Scientist: The target is an excisionase family DNA binding protein from Amycolatopsis: MRIATRAGRPAHYTISQAASMLGVGEPRIHRAIRLGTLRAERRNGRLVIPAPALIKLLGRPMVGGAG

The starting nanobody, numbered sequentially along its chain, is: QVQLVESGGGLVQTGGSLRLSCAASGRTSSNLAMGWFRQAPGKEREFVSSIVLLGDIMFYANSVKGRFTISRDNAKNTVYLQMNSLKAEDTAVYYCAANTRGLYGVITAATYDYWGQGTQVTVSS

This is the structural model for those sequences.
Amino acid sequence: MRIATRAGRPAHYTISQAASMLGVGEPRIHRAIRLGTLRAERRNGRLVIPAPALIKLLGRPMVGGAG
Amino acid sequence: QVQLVESGGGLVQTGGSLRLSCAASGRTSSNLAMGWFRQAPGKEREFVSSIVLLGDIMFYANSVKGRFTISRDNAKNTVYLQMNSLKAEDTAVYYCAANTRGLYGVITAATYDYWGQGTQVTVSS
């Protein structure tokens, strides 16, 4: 799988930004972090999602269907 | 509801180029990702490329090895697939797809809830 992004992509996303990109509520982002399916970091006291972690989640084959 | 209409398919010789278009209409503000899949006779539908619309994150199957480029025109709700250096193995019906129900993978056909009718691409020697 080859992945490309538009120039100027942020290195990290806020929880709100990740939720918006994935089209889910913030509780689902927090659940993914708690379960270990989405890596998060603290920066300046703020929980953020590294861009590579979000991209890795997006690029996974889906098991159990959209549904 | 979203409607997707593909265009730009046709007959082309090996090494040639084609540009596919996918025009989206209807409730397009719900689109989270759009993508291209292809299906050759007797084969399973195969992921080709996709784009996550917020942030323009683009994904490509290994089989298209820098030969294909996905892009979009926000003003027209249209996604493009530029196909260069075409090979006989690229012969297939190409389908445009849209995800409106939340992303948890953009390379799997099951995550896409709207599909176009397909456009034939035929690459001859």
């Amino acid at each position: 799988m080859r992945i490309a992004t538009r120039a100027g992509r942020p290195a990290h996303y806020t929880i709100s930004q990740a939720a918006s990109m994935l089209g889910v509520g913030e509780p689902r982002i927090h659940r993914a972090i708690r379960l270990g399916t989405l890596r998060a970091e603290r920066r300046n006291g703020r929980l953020v999602i590294p861009a590579p972690a979000l991209i890795k989640l997006l690029g996974r084959p889906m098991v159990g269907g959209a549904g | 509801q979203v409607q997707l209409v593909e265009s730009g398919g046709g007959l082309v010789q090996t090494g040639g180029s084609l540009r596919l278009s996918c025009a989206a209409s209807g409730r397009t503000s719900s689109n989270l990702a759009m993508g291209w899949f292809r299906q050759a006779p007797g084969k399973e539908r195969e992921f080709v490329s996709s784009i996550v619309l917020l942030g323009d994150i683009m994904f490509y199957a290994n089989s298209v090895k820098g030969r294909f480029t996905i892009s979009r025109d926000n003003a027209k709700n249209t996604v493009y697939l530029q196909m260069n250096s075409l090979k006989a193995e690229d012969t297939a019906v190409y389908y445009c797809a849209a995800n409106t129900r939340g992303l948890y993978g953009v390379i799997t056909a099951a995550t896409y809830d709207y599909w176009g009718q397909g456009t034939q691409v035929t690459v001859s020697s």

Where do they meet?

Colleague: The binder's CDR2 lies along the target's N-terminal strand and reaches its helical residues Met21, Ile55 and Leu58. CDR3 forms backbone hydrogen bonds with target Leu22 and Leu58, then follows the loop beyond. All structures and outcomes here come from prediction, not measurement.

Scientist: Taking that as the working design, what about mutating the binder's Leu54 to Ile and Ile107 to Thr?

Colleague: Predicted affinity falls. In CDR2, Ile54 still touches target Ser20 and Met21. In CDR3, Thr107 hydrogen-bonds to target Gly59 but gives up Met1, Arg60 and Pro61, perhaps a poor trade for nonpolar contact.

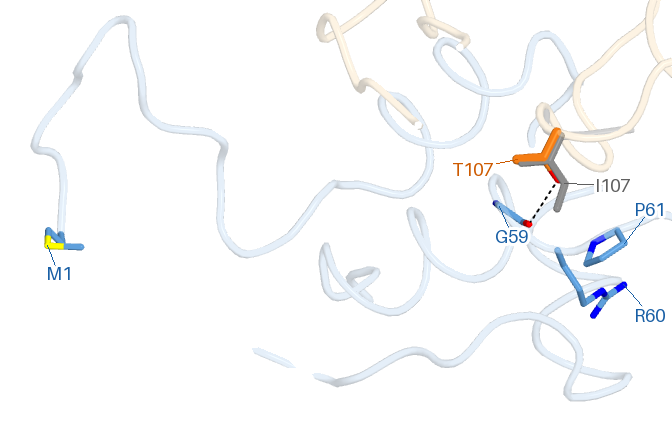
Ile107 to Thr near target Met1, Gly59, Arg60 and Pro61, with the old side chain gray, the new orange and target residues blue. In every panel, a dashed line is a polar contact in that particular model; the text follows the consensus of the predictions, so the two can differ.

Scientist: Ile57 to Val with Thr108 to Ile?

Colleague: That ranks far worse, with no reliable placement on the target. Valine shortens a side chain resting on target Thr5, Met21 and Ile55, while Ile108 lacks the hydroxyl that bonded to target Met62. Either could matter.

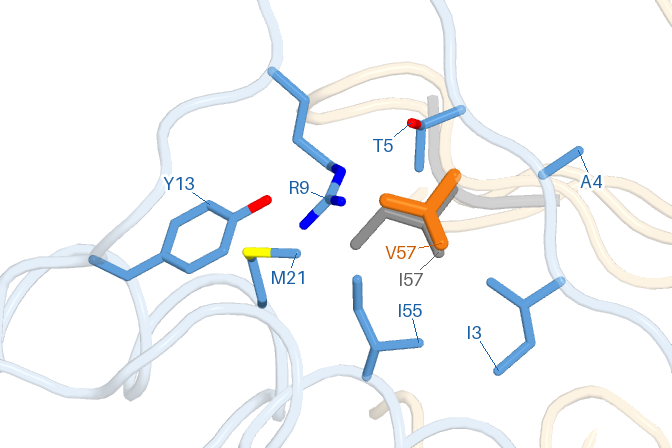
Ile57 to Val near target Thr5, Met21 and Ile55.

Scientist: Val52 to Tyr and Leu103 to Tyr?

Colleague: The pair is expected to hurt. Tyr52 adds a hydrogen bond to target Met21, but Tyr103 loses leucine's backbone bond to target Leu22 and its contact with Leu58. The larger rings may displace the loops.

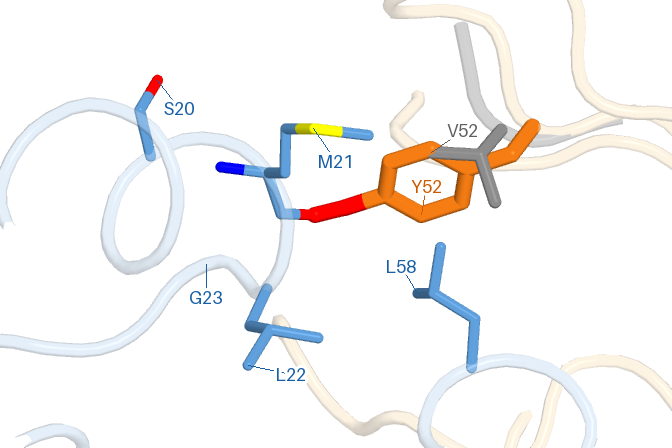
Val52 to Tyr near target Met21 and Leu58.

Scientist: How about Phe59 to His and Leu103 to His?

Colleague: They are predicted to be very damaging, leaving the binding geometry uncertain. The binder's Phe59 sat against target Ile3, Ile55, Leu58 and Gly59. Both sites are hydrophobic, so polar histidine plausibly fits poorly.

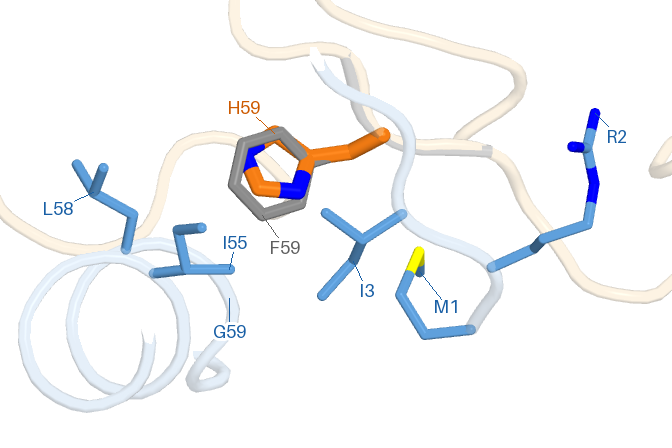
Phe59 to His near target Ile3, Ile55 and Leu58, overlaid on the earlier pose.

Scientist: Leu54 to Met with Leu103 to Asp?

Colleague: This design is predicted to bind more weakly. Met54 keeps leucine's partners, but Asp103 only grazes target Leu22 and loses the backbone bond. A carboxylate is probably unwelcome between the target's leucines.

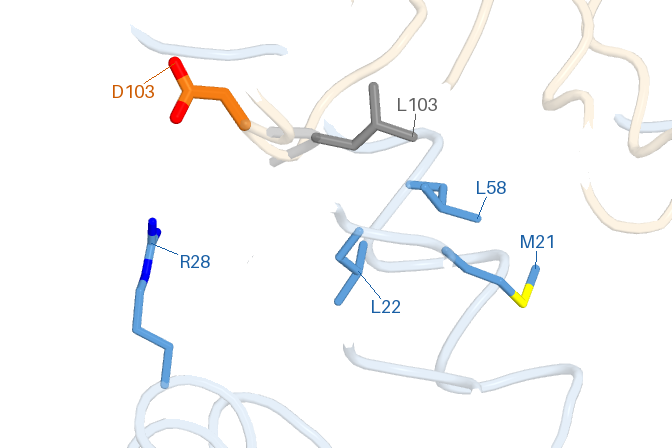
Leu103 to Asp near target Leu22 and Leu58.

Scientist: Phe59 to Leu and Thr108 to Ile?

Colleague: Predicted affinity falls sharply, and no dependable complex emerges. Leucine may not cover the ring's patch around target Ile3 and Ile55, though Ile108 again removes a hydrogen-bonding hydroxyl.

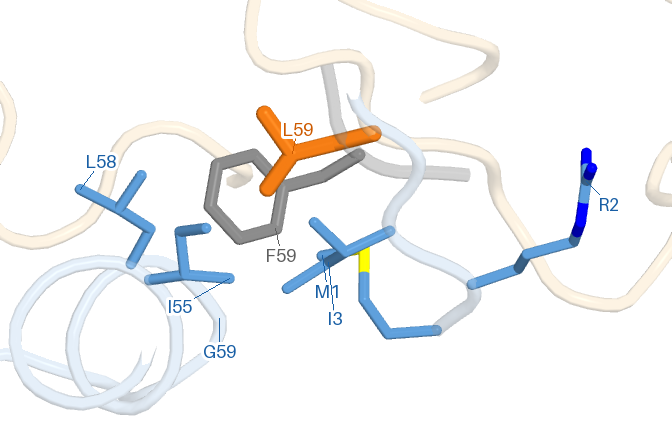
Phe59 to Leu near target Ile3, Ile55 and Leu58.

Scientist: Val52 to Phe plus Gly105 to Leu?

Colleague: It ranks much worse, with the docking unresolved. Val52 touched target Leu58, and Gly105 skimmed target Leu57, Leu58 and Arg60. There may be no room for the added bulk.

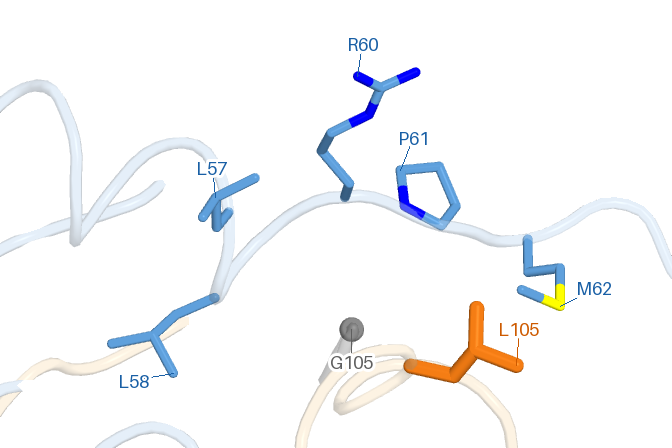
Gly105 to Leu near target Leu57, Leu58 and Arg60.

Scientist: Tyr104 to Trp and Thr108 to Pro?

Colleague: These are expected to help, and this becomes the working design. Tyrosine contacted target Leu57; tryptophan also reaches Leu22, Val24, Arg28, Ile29 and Ala32, and its backbone bonds to Arg60. Pro108 trades a hydrogen bond for contact along target Pro61 to Val63. Broader nonpolar burial is a likely reason, though both mutations may contribute.

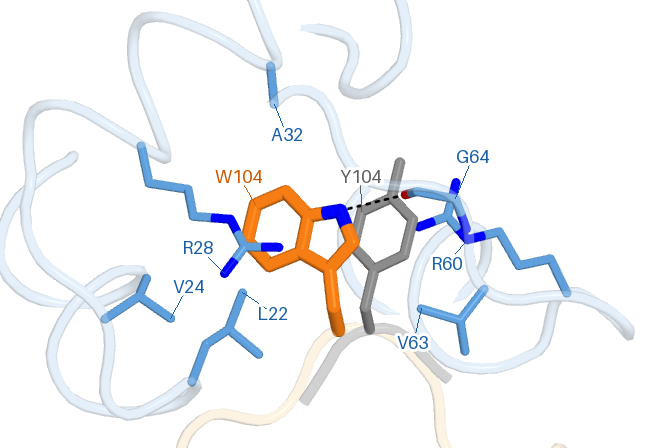
Tyr104 to Trp near target Leu22, Val24, Arg28 and Ala32.

Scientist: Leu32 to Val with Met58 to Thr?

Colleague: Predicted affinity rises, so both join the working design. In CDR1, Val32 touches target Leu22 as well as Gly23. Thr58 loses methionine's backbone bond to target Ala4, and other N-terminal contacts go too, so the contacts don't readily explain the gain.

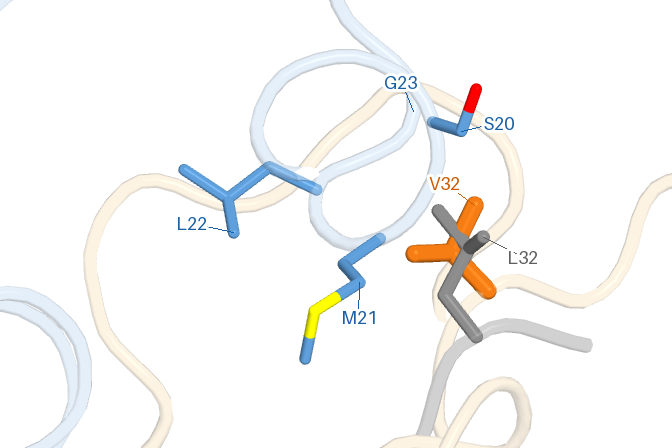
Leu32 to Val near target Leu22 and Gly23.

Scientist: Val106 to Leu and Pro108 to Met?

Colleague: The result ranks far worse and has no trustworthy pose. Val106 was backbone-bonded to target Leu58, and Pro108 lay against target Met62. Replacing these compact, constrained residues may loosen CDR3.

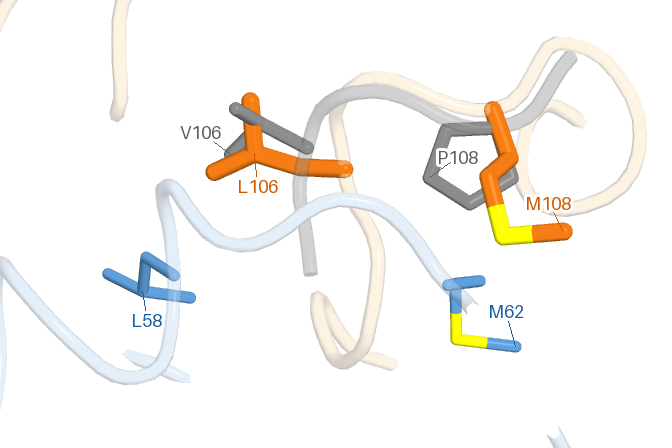
Pro108 to Met and Val106 to Leu near target Leu58 and Met62, overlaid on the earlier pose.

Scientist: Leu53 to Phe and Trp104 to Leu?

Colleague: Binding is predicted to be much weaker. Position 53 has no lasting target contact either way. Leu104 merely brushes target Leu22 and Val24, and neighboring Leu103 loses its backbone bond, suggesting that the ring steadied the loop.

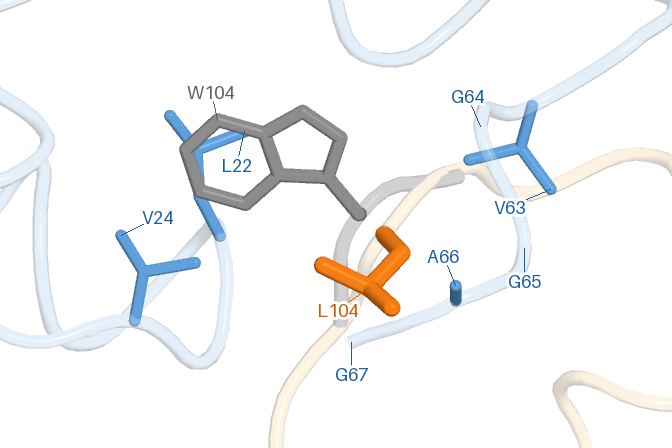
Trp104 to Leu near target Leu22 and Val24.

Scientist: Leu54 to Ile with Leu103 to Phe?

Colleague: That ranks worse. Both residues keep their predecessors' contacts, while the binder's Val32 leaves target Leu22 and Gly23. Other contacts appear, so the cause is unclear.

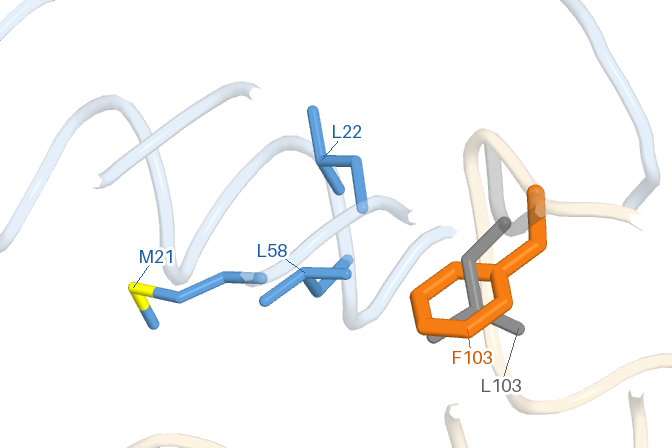
Leu103 to Phe near target Met21, Leu22 and Leu58.

Scientist: Ile57 to Thr and Phe59 to His?

Colleague: They are expected to hurt badly, and the binder's position becomes uncertain. Both original side chains touched target Ile55, so the pair probably makes CDR2 too polar for that patch.

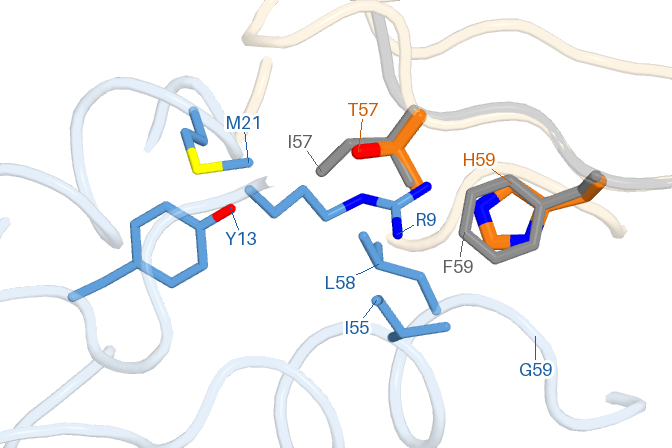
Phe59 to His and Ile57 to Thr near target Met21, Ile55 and Leu58, overlaid on the earlier pose.

Scientist: Leu103 to Ile and Val106 to Trp?

Colleague: Predicted affinity falls steeply, without a settled arrangement. These positions made the backbone bonds to target Leu22 and Leu58, which tryptophan's bulk could disrupt.

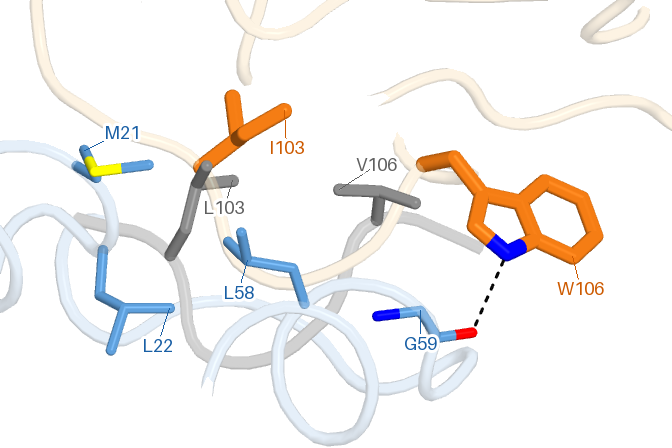
Leu103 to Ile and Val106 to Trp near target Leu22 and Leu58.

Scientist: Gly102 to Asn with Trp104 to Ser?

Colleague: This is predicted to be highly damaging, and the model can't place the binder reliably. Serine cannot span tryptophan's patch from target Leu22 to Leu57, and asparagine may crowd the spot where glycine skirted target Gly23.

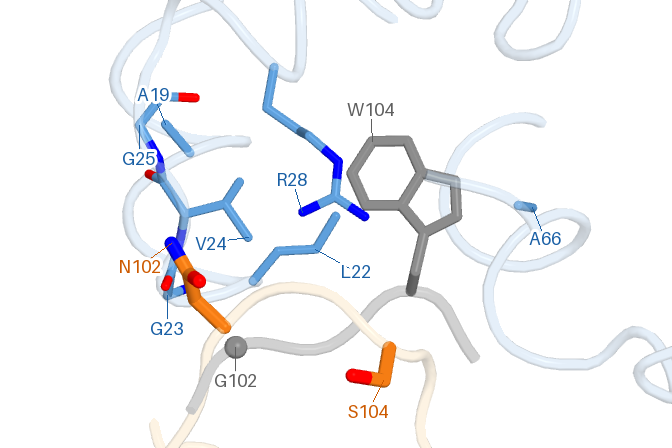
Trp104 to Ser and Gly102 to Asn near target Leu22, Gly23 and Arg28, overlaid on the earlier pose.

Scientist: Ile57 to Asp and Leu103 to Ile?

Colleague: The design ranks worse. Asp57 forms a salt bridge with target Arg9 but stays beside the target's nonpolar Met21 and Ile55, which may offset the benefit. Ile103 keeps its backbone bond but loses target Leu58.

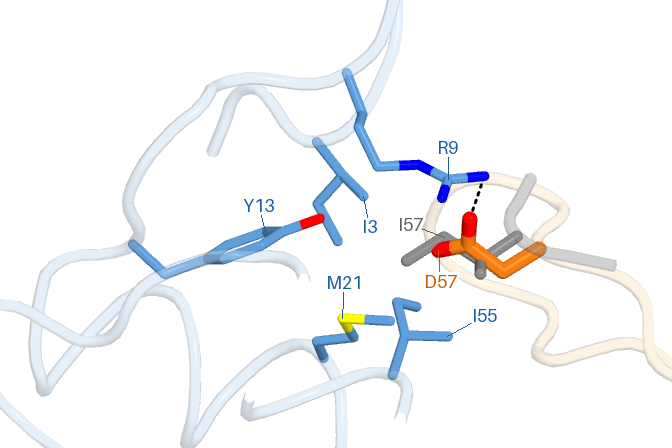
Ile57 to Asp near target Arg9, Met21 and Ile55.

Scientist: Leu54 to Gly and Ile107 to Leu?

Colleague: Far weaker binding is predicted, with no convincing pose. Glycine removes the side chain covering target Ser20 and Met21 and adds flexibility. Ile107 was only lightly engaged, so I suspect the glycine, but nothing isolates it.

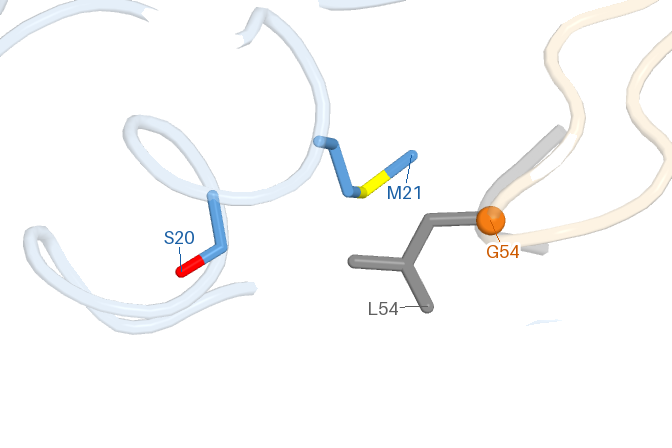
Leu54 to Gly near target Ser20 and Met21, overlaid on the earlier pose.

Scientist: Leu54 to Ile with Trp104 to Phe?

Colleague: This is predicted to be advantageous and becomes the working design. Ile54 keeps the same partners. Phe104 holds target Leu22, Arg28 and Leu57, adding Val24 while releasing Ile29 and Ala32. The binder's Ile107 settles against target Gly59 and Pro61, though Leu103 loses its packing. Phenylalanine may fit more neatly, but the credit can't be separated.

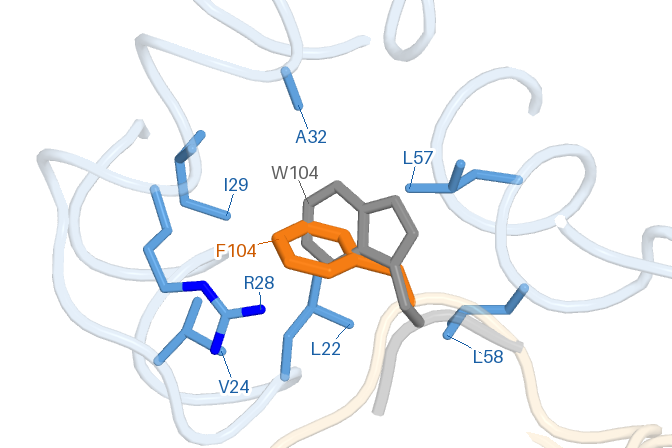
Trp104 to Phe near target Leu22, Val24, Arg28 and Leu57.

Scientist: Which design is best overall?

Colleague: That one, which ranks far better than the start and has a confidently predicted interface. It carries Val32, Ile54, Thr58, Phe104 and Pro108: QVQLVESGGGLVQTGGSLRLSCAASGRTSSNVAMGWFRQAPGKEREFVSSIVLIGDITFYANSVKGRFTISRDNAKNTVYLQMNSLKAEDTAVYYCAANTRGLFGVIPAATYDYWGQGTQVTVSS

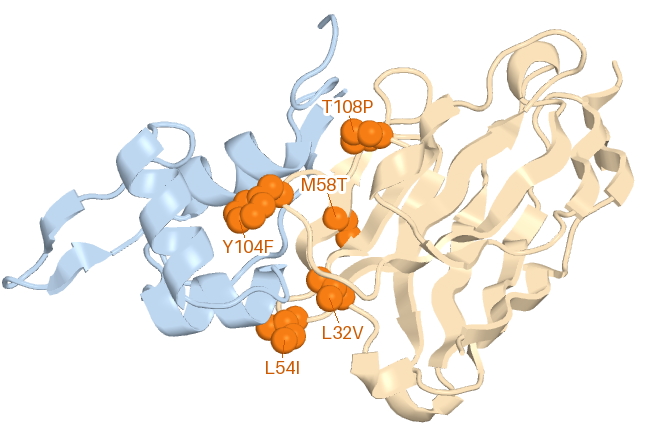
The final complex, with the target pale blue, the binder pale orange and side chains that differ from the start as orange spheres.

Scientist: So what does this target want?

Colleague: The predictions favor hydrophobic coverage held by backbone hydrogen bonds. At binder position 104, they favor Phe or Trp against target Leu22, Arg28 and Leu57, flanked by Leu103 and Val106 bonding to target Leu22 and Leu58. In CDR2, they favor Phe59 over target Ile55 and Leu58, with Ile57 and an aliphatic residue at 54 against target Met21. Val32, Thr58 and Pro108 belong to improved designs, though every mutation comes paired, so individual preferences are inferences.

They disfavor polar replacements at binder positions 57, 59 and 103, nonaromatic residues at 104, and extra bulk at 52, 102, 105 and 106. A new hydrogen bond or salt bridge is not expected to guarantee a gain on this largely nonpolar surface.